A glycine, lying in a loop just past the end of a helix and offering only its backbone, marked this site on an Nlp family transcriptional regulator from Magnetovibrionaceae. The binder was a nanobody of 124 residues. All structures and binding outcomes described here came from computation, and none from measurement.

Target sequence: MAKQKDTHWWDVKAALGKKGISLSEVALRHGVSTAAIAKIKRVPNARLQSAIAEVLGAAPQDIWPSRYYVSSGRPVRPSTWLRKNNRTMRRAHVKKSEAA

Starting nanobody: QVQLVESGGSLVQPGGSLRLSCAASGRTSSIKAMGWFRQAPGKEREFVAAISWSSGSTNYADSAKGRFTLSRDNTKNTVYLQMNSLKPDDTAVYYCAALTINILSDDEDLYDYWGQGTQVTVSS

Predicted complex (target, then binder):
Amino acid sequence: MAKQKDTHWWDVKAALGKKGISLSEVALRHGVSTAAIAKIKRVPNARLQSAIAEVLGAAPQDIWPSRYYVSSGRPVRPSTWLRKNNRTMRRAHVKKSEAA
Amino acid sequence: QVQLVESGGSLVQPGGSLRLSCAASGRTSSIKAMGWFRQAPGKEREFVAAISWSSGSTNYADSAKGRFTLSRDNTKNTVYLQMNSLKPDDTAVYYCAALTINILSDDEDLYDYWGQGTQVTVSS
Repeated sequence: MAKQKDTHWWDVKAALGKKGISLSEVALRHGVSTAAIAKIKRVPNARLQSAIAEVLGAAPQDIWPSRYYVSSGRPVRPSTWLRKNNRTMRRAHVKKSEAA
Repeated sequence: QVQLVESGGSLVQPGGSLRLSCAASGRTSSIKAMGWFRQAPGKEREFVAAISWSSGSTNYADSAKGRFTLSRDNTKNTVYLQMNSLKPDDTAVYYCAALTINILSDDEDLYDYWGQGTQVTVSS
């Protein structure tokens, strides 16, 4: 199965913009600060990812496939996801190993 | 600046199969995903399926799952909707649509380009 890339955060914001809905508006609907929802760019948050996906008429697994297990569709824990990405970025800093 | 042309709509019997095609032309490099919607007389247009141009990932409406298969041929800028086990409820005008962002949305408001539609009729 070919590995899917996450939708770029700019494209997520552009899609929200096409619907005339801001991140602030999504944040308000869900009782969180705009800063909290903007963190999704860097840090998984399954609840807020689902909130954005619902607005966009898509499954969150289709927008951020790296943040969900393929077999179950369940979210990868934020700590696990961050460790994988941080370790990859830090270990690839000089060598021609995995690019993230 | 993108033109979408659907083809393949026809009259078929219940239980039959039909393959719809949608060819894109013009500034096709802007296309990131393509989808199909349908509208029966007197009803709202509804999502059928969408496919990512780069990855081939798909999103299907519940009514399409297990019966319809969406595929793409990047060399021809064309998507195909294979429809099997057709039912009278599938009778509709089928519209091809394209997105300039790579989100497989069921919301027609996100789609930037639309075809003129092709009629599918499933006779009882």

Residues are numbered sequentially along each chain, not by an antibody scheme. At the start, the nanobody's CDR3 loop reached that glycine, the target's Gly57, along with Thr7, Ala15, Lys18, Lys19 and Leu56, while CDR2 met the target's Gln4. Each mutant was built on, and compared with, the best design so far, called the incumbent. All swaps were in the nanobody.

## Mutant 1

Ser105→Tyr, in CDR3, was computed to be strongly unfavorable. The serine had donated a hydrogen bond to the backbone of the target's Leu56, and with tyrosine the complex could not be modelled reliably. A bulky ring probably could not fit so close to the target's main chain.

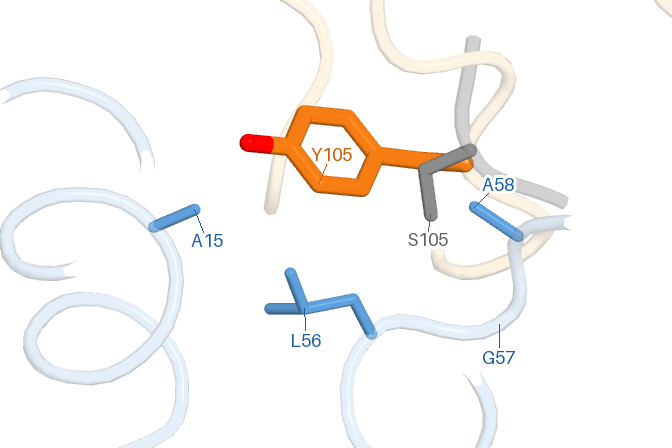
Ser105→Tyr is shown with the old side chain in gray, the new one in orange, and the target's Ala15, Leu56, Gly57 and Ala58 in blue. Only one of the repeated predictions is pictured each time, with dashes for its possible hydrogen bonds; the text counts only contacts that most of the models share.

## Mutant 2

Asp106→Asn, in CDR3, made the nanobody more likely to bind, by the model, and gave a new incumbent. Both residues lay against the target's Gly57 and formed a backbone-to-backbone hydrogen bond with it. These unchanged contacts did not explain the gain, though removing a charge may have helped.

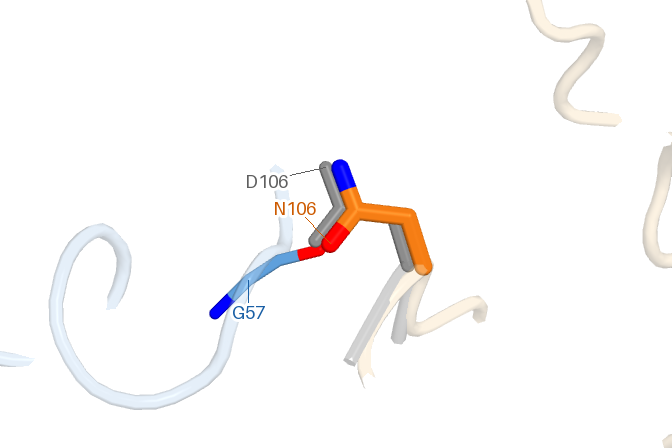
Asp106→Asn is shown beside the target's Gly57.

## Mutant 3

Ser55→Gly, in CDR2, was computed to be about neutral, and the incumbent stayed. Serine had rested against the target's Gln4, whereas glycine only grazed Ala2. This side chain apparently contributed little.

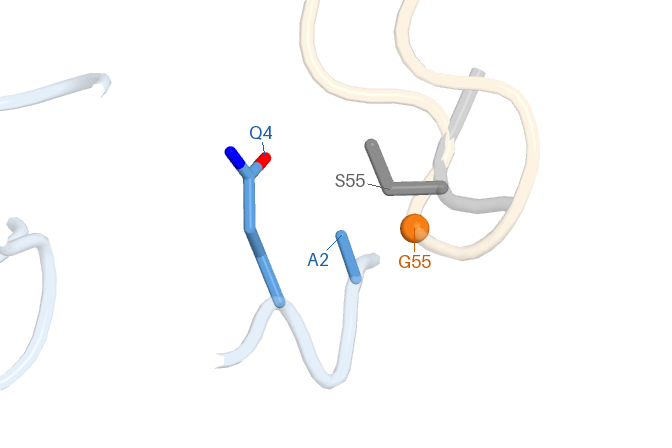
Ser55→Gly appears with the target's Ala2 and Gln4.

## Mutant 4

With Asp112→Tyr, in CDR3, binding became far less likely, by the model. Aspartate had formed a salt bridge with the target's Lys18, and the mutant had no dependable placement. The swap removed a charge and added bulk at once, so either could have been responsible.

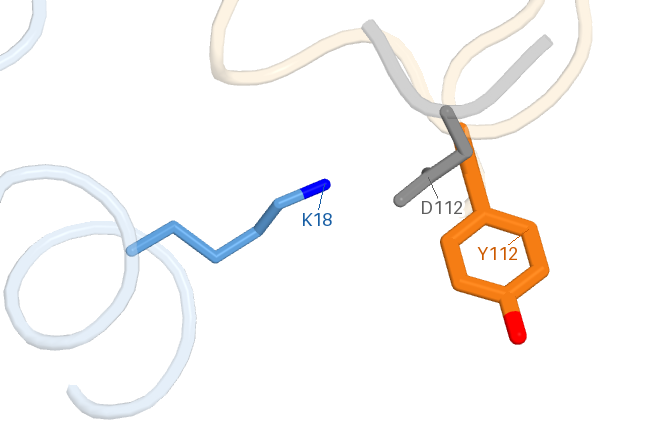
Asp112→Tyr is drawn next to the target's Lys18.

## Mutant 5

Ser105→Gly was computed to be unfavorable. The hydrogen bond to the target's Leu56 backbone disappeared, leaving faint contact with Leu56, Gly57 and Ala58. The nanobody's Ile103 gained contact with Leu56 while its Leu110 lost it. The missing hydroxyl was a plausible cause of the decline.

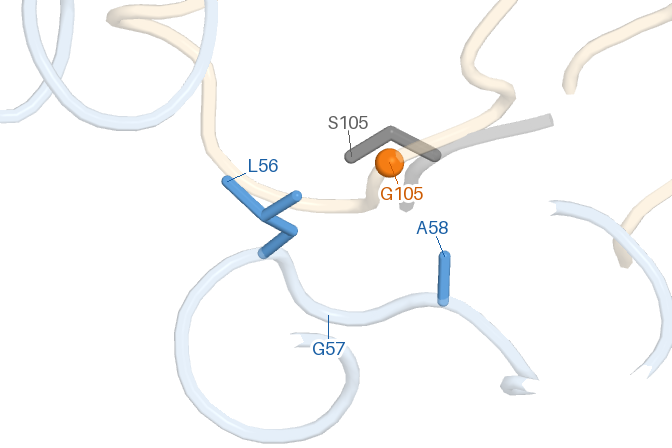
Ser105→Gly is shown near the target's Leu56, Gly57 and Ala58.

## Mutant 6

Together, Ser105→Asn and Asp112→Ser left the nanobody much less likely to bind, by the model. They replaced both the hydroxyl bonded to the target's Leu56 and the carboxylate paired with its Lys18. No trustworthy arrangement emerged, and the loss could not be assigned to either swap.

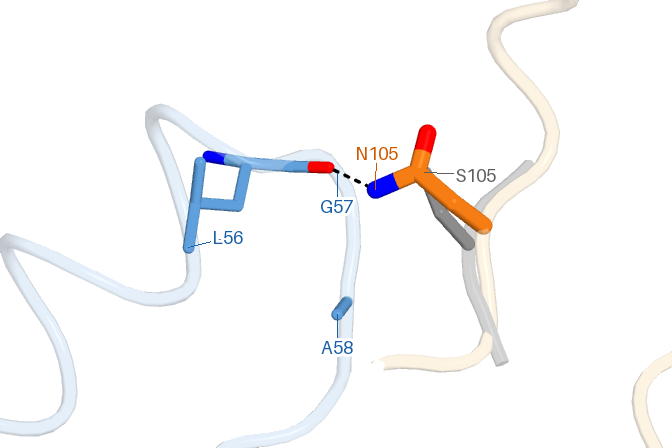
Ser105→Asn appears beside the target's Leu56, Gly57 and Ala58.

## Mutant 7

For Ile103→Trp, in CDR3, the computed effect was strongly unfavorable. Isoleucine had sat against the target's Thr7, but the model could not place the tryptophan mutant with confidence. The indole was presumably too large for a space suited to a branched aliphatic side chain.

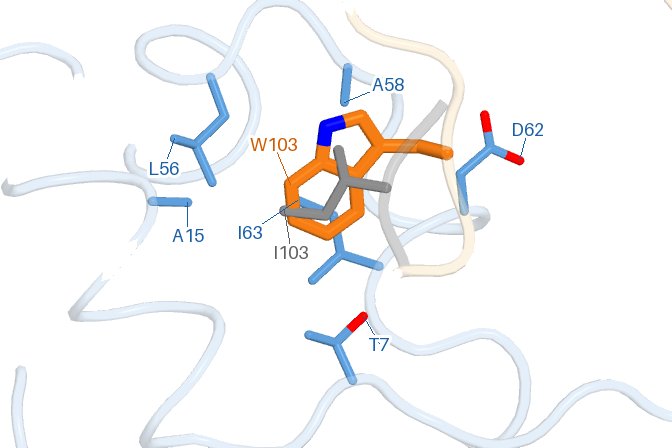
Ile103→Trp is drawn among the target's Thr7, Ala15, Leu56, Ala58, Asp62 and Ile63.

## Mutant 8

Ile103→Val with Asp107→Asn, both in CDR3, was computed to be highly unfavorable. One swap shortened the side chain touching the target's Thr7, and the other neutralized a salt-bridge partner of its Lys19. The resulting complex was too uncertain to show which mattered more.

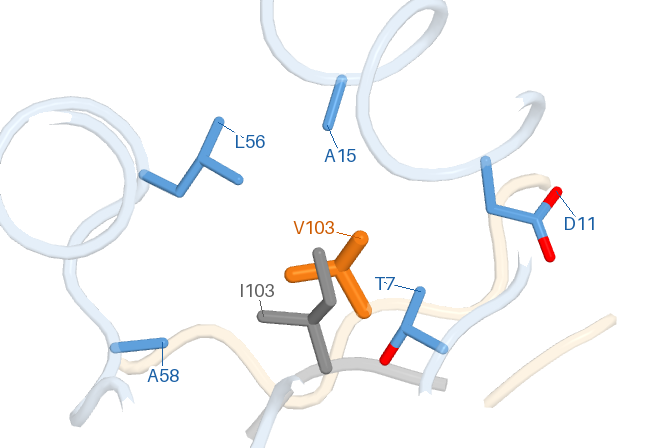
Ile103→Val is shown with the target's Thr7, Asp11, Ala15, Leu56 and Ala58.

## Mutant 9

Leu104→Tyr, in CDR3, made binding less likely, by the model. Leucine had only brushed the target's Gly57, Ala58 and Asp62, whereas tyrosine leaned on Asp62 and hydrogen-bonded to it. However, the nanobody's Leu110 lost contact with the target's Leu56. The new bond may not have repaid a shift elsewhere in the loop.

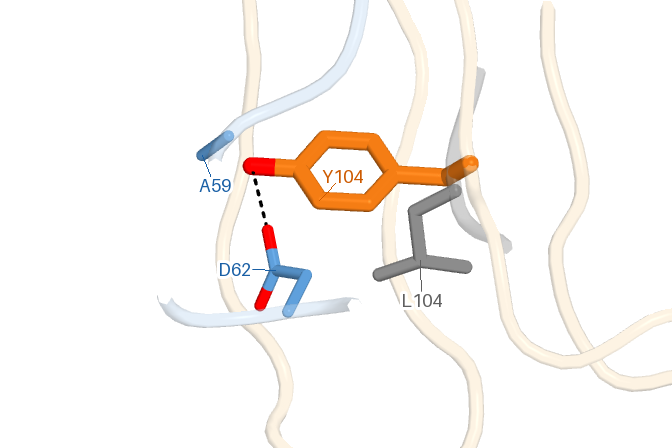
Leu104→Tyr appears near the target's Ala59 and Asp62.

## Mutant 10

The CDR3 swap Leu110→Phe was computed to be very unfavorable. Leucine had nestled among the target's Ala15, Lys18, Lys19 and Leu56, with its backbone hydrogen-bonded to Lys18. Phenylalanine yielded no credible complex. Lysine stems can provide a nonpolar surface, but this patch seemed ill suited to a rigid ring.

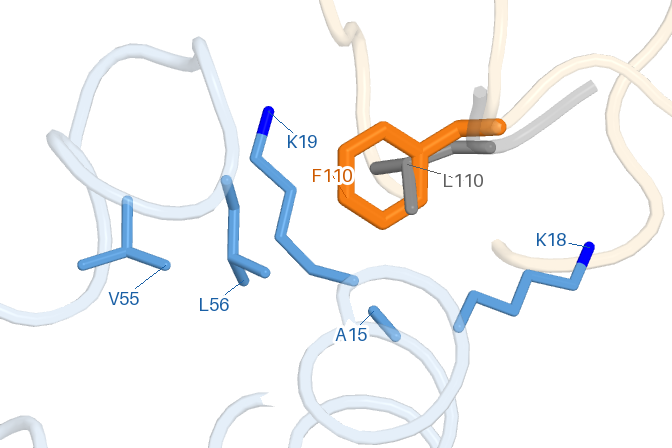
Leu110→Phe is drawn with the target's Ala15, Lys18, Lys19, Val55 and Leu56.

## Mutant 11

Ser105→Thr was computed to be favorable, and this mutant became the incumbent. Threonine preserved the hydrogen bond to the target's Leu56 backbone. No new contact accounted for the gain, although the added methyl group may have steadied the hydroxyl in a useful orientation.

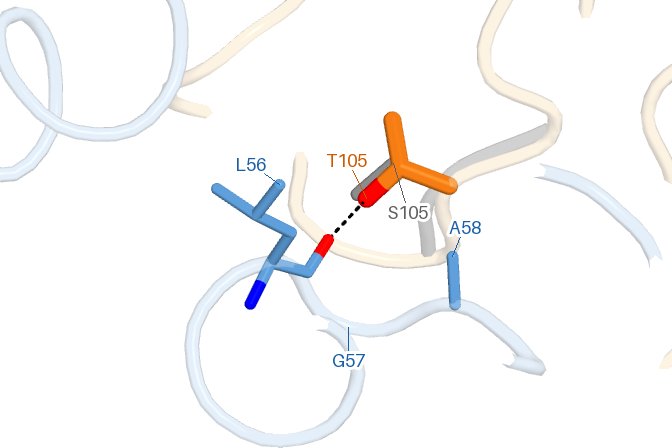
Ser105→Thr is shown against the target's Leu56, Gly57 and Ala58.

## Mutant 12

Carrying Ile101→Leu and Asp109→Glu, both in CDR3, the nanobody was more likely to bind, by the model, and both swaps were kept. Isoleucine had contacted the target's Asp11 and Ala15, and leucine extended this to Ala14 and Lys18. Aspartate had scarcely reached the target's Lys19, but the longer glutamate formed a salt bridge with it. The nanobody's Thr105 also gained a hydrogen bond to the target's Gly57 backbone. Better reach at either position could have contributed.

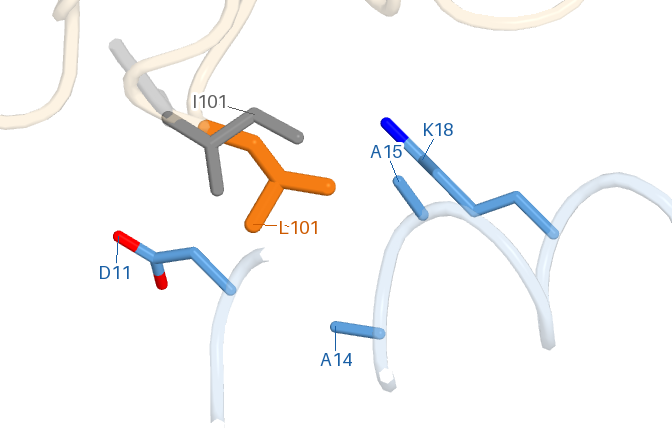
Ile101→Leu appears with the target's Asp11, Ala14, Ala15 and Lys18.

## Mutant 13

The CDR3 pair Leu99→Pro and Leu110→Tyr was computed to be strongly unfavorable. Leu99 had made only marginal contact with the target's Lys18, while Leu110 had filled the patch between Ala15, Lys18, Lys19 and Leu56. The mutant could not be positioned reliably. A ring at 110 was again suspect, but proline might also have distorted the loop.

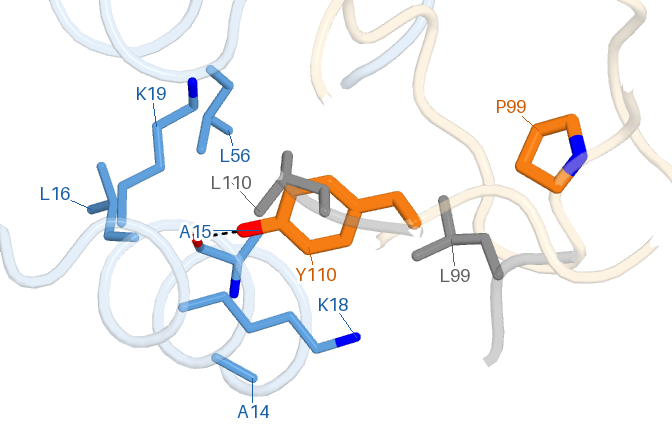
Leu110→Tyr and Leu99→Pro are shown near the target's Ala15, Lys18, Lys19 and Leu56.

## Mutant 14

Combining Ser57→Ala in CDR2 with Ile103→Val and Glu109→Asp made binding far less likely, by the model. Alanine still touched the target's Gln4 but lost serine's hydrogen bond to it, valine only skimmed Thr7 and Ala58, and aspartate gave up the Lys19 salt bridge. The nanobody's Leu104 also lost its contact with Asp62, and Thr105 its bond to Gly57. All three side chains had shrunk, and their effects could not be separated.

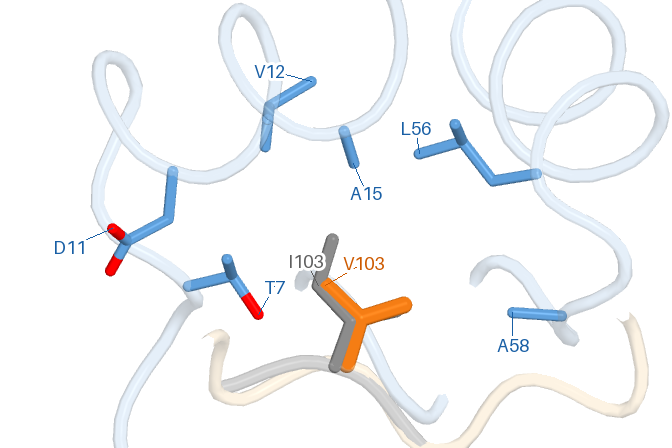
Ile103→Val is drawn among the target's Thr7, Asp11, Val12, Ala15, Leu56 and Ala58.

## Mutant 15

Ala33→Ile in CDR1, Ser57→Thr and Asp112→Asn were jointly computed to be favorable, and all three passed into the incumbent. Position 33 had no stable target contact before or after. Threonine retained serine's contact and hydrogen bond with the target's Gln4, while asparagine traded the Lys18 salt bridge for a glancing touch.

Elsewhere, the nanobody's Asn102 gained a backbone hydrogen bond to the target's Asp11, and Ile103 gained contact with Val12 and Ala15, though Leu110 lost Leu56. CDR3 may have seated better on the helix, but no single swap could be credited. The salt bridge at 112 appeared dispensable in this setting.

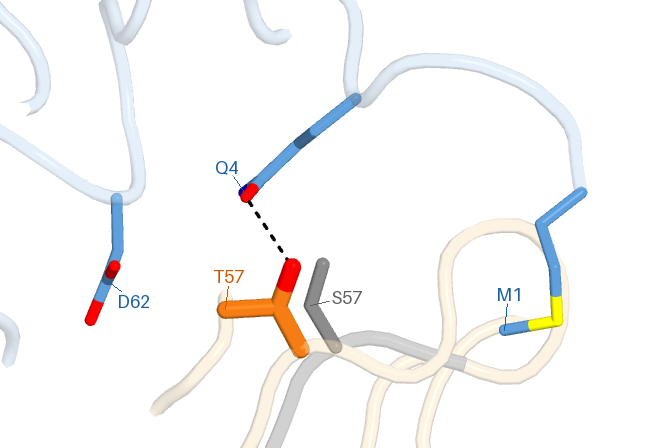
Ser57→Thr is shown with the target's Met1, Gln4 and Asp62.

## Mutant 16

Thr105→Ala was computed to be severely unfavorable. Threonine had hydrogen-bonded to the backbone of the target's Leu56 and Gly57, which alanine's methyl group cannot do, and no reliable complex was found. This supported a need for a small hydroxyl side chain, although the contacts did not explain why glycine had cost less in an earlier incumbent.

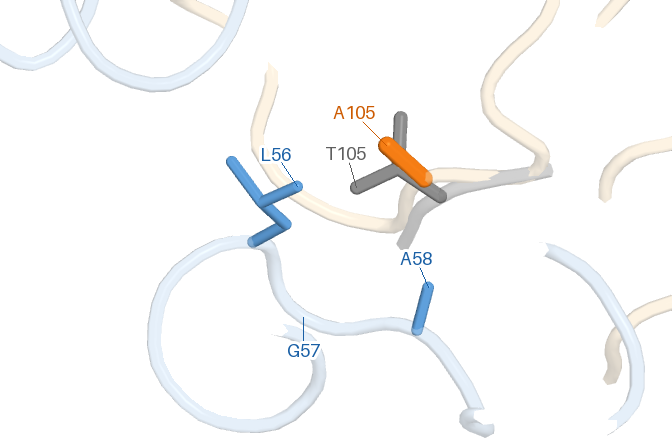
Thr105→Ala appears beside the target's Leu56, Gly57 and Ala58.

## Mutant 17

After Leu104→Thr, the nanobody was less likely to bind, by the model. Leucine had by now settled against the target's Asp62, whereas threonine merely grazed Gly57 and Ala58. The nanobody's Asn102 lost its bond to Asp11, and Ile103 its contacts with Val12 and Ala15. Since tyrosine had also fared worse, leucine's size and shape may have helped position the surrounding loop.

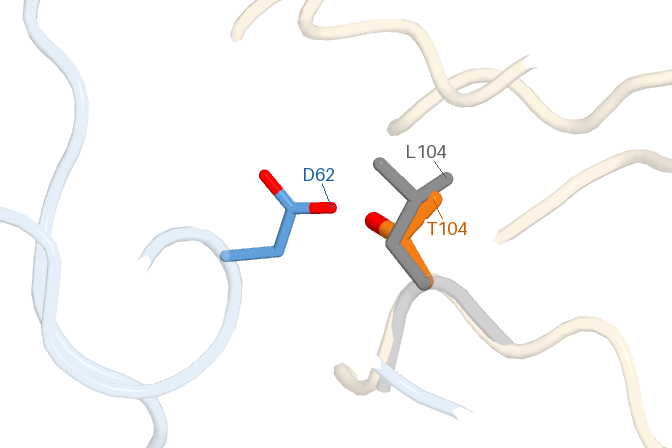
Leu104→Thr is drawn near the target's Asp62.

## Mutant 18

Leu110→Phe, now made in a later incumbent, was again computed to be strongly unfavorable. The ring kept leucine's contacts with the target's Ala15, Lys18 and Lys19 and added Leu56, but the backbone hydrogen bond to Lys18 vanished. The nanobody also lost the packing of Thr57 against Gln4, the bond from Asn102 to Asp11, and Ile103's contact with Val12. Accommodating the ring seemed to displace the rest of the interface.

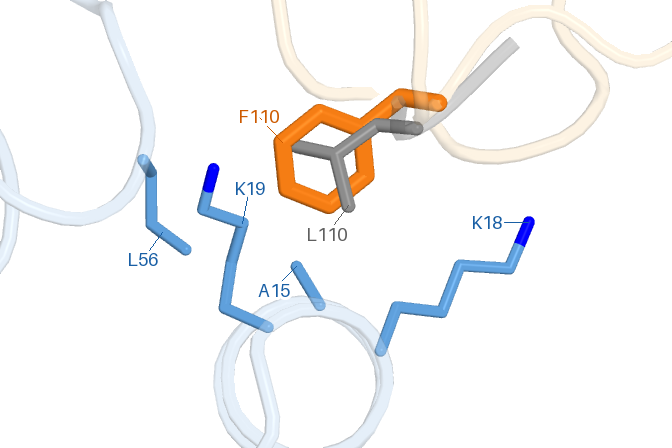
Leu110→Phe is shown with the target's Ala15, Lys18, Lys19 and Leu56.

## Mutant 19

Leu101→Phe left the nanobody much less likely to bind, by the model. Leucine had covered the target's Asp11, Ala14 and Ala15, but phenylalanine kept only the two alanines. The nanobody's Asn102 lost its bond to Asp11, and Ile103 its contact with Ala15. The ring probably held the loop away from the helix.

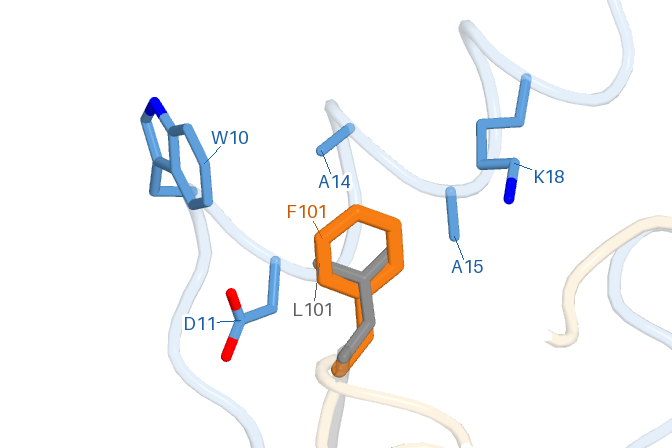
Leu101→Phe appears among the target's Trp10, Asp11, Ala14, Ala15 and Lys18.

## The resulting design

Mutant 15 was the best design overall. It carried Ala33→Ile, Ser57→Thr, Ile101→Leu, Ser105→Thr, Asp106→Asn, Asp109→Glu and Asp112→Asn. By the model, it was far more likely to bind than the starting nanobody, and its interface was predicted with confidence.

Final nanobody: QVQLVESGGSLVQPGGSLRLSCAASGRTSSIKIMGWFRQAPGKEREFVAAISWSSGTTNYADSAKGRFTLSRDNTKNTVYLQMNSLKPDDTAVYYCAALTLNILTNDEELYNYWGQGTQVTVSS

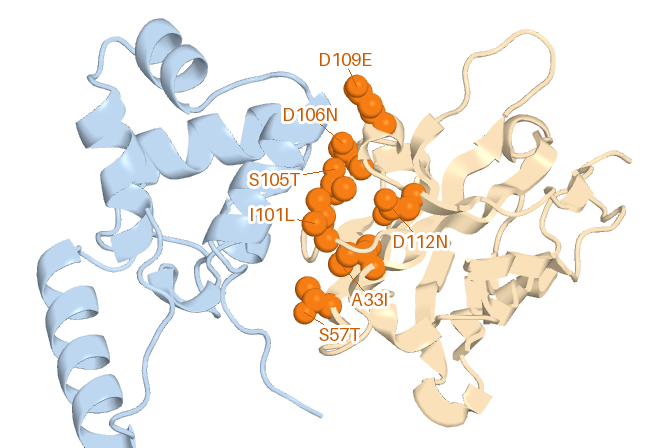
The whole final complex is shown with the target in pale blue, the nanobody in pale orange, and side chains that differ from the start as orange spheres.

## What the target wanted

The predictions favored an interface carried by CDR3, with aliphatic side chains against the target's helices: leucine at 101 over Asp11, Ala14 and Ala15; isoleucine at 103 against Thr7, Val12, Ala15 and Leu56; leucine at 104 beside Asp62; and leucine at 110 among Ala15, Lys18 and Lys19.

For the backbone of the target's Leu56 and Gly57, they favored a small hydroxyl side chain at nanobody position 105, preferably threonine, followed by neutral asparagine at 106. The nanobody's own backbone supplied further hydrogen bonds at 102, 106 and 110. Asp107 and Glu109 paired with the target's Lys19, and Thr57 in CDR2 bonded to its Gln4, although none of these was tested alone. The side chain at 55 and the charge at 112 seemed expendable.

The predictions chiefly argued against aromatic rings, which were unfavorable at 101, 103, 104, 105, 110 and 112, even where they added a contact. They also disfavored removing the hydroxyl at 105, shortening 104 and, on the evidence of combined swaps only, shortening 103.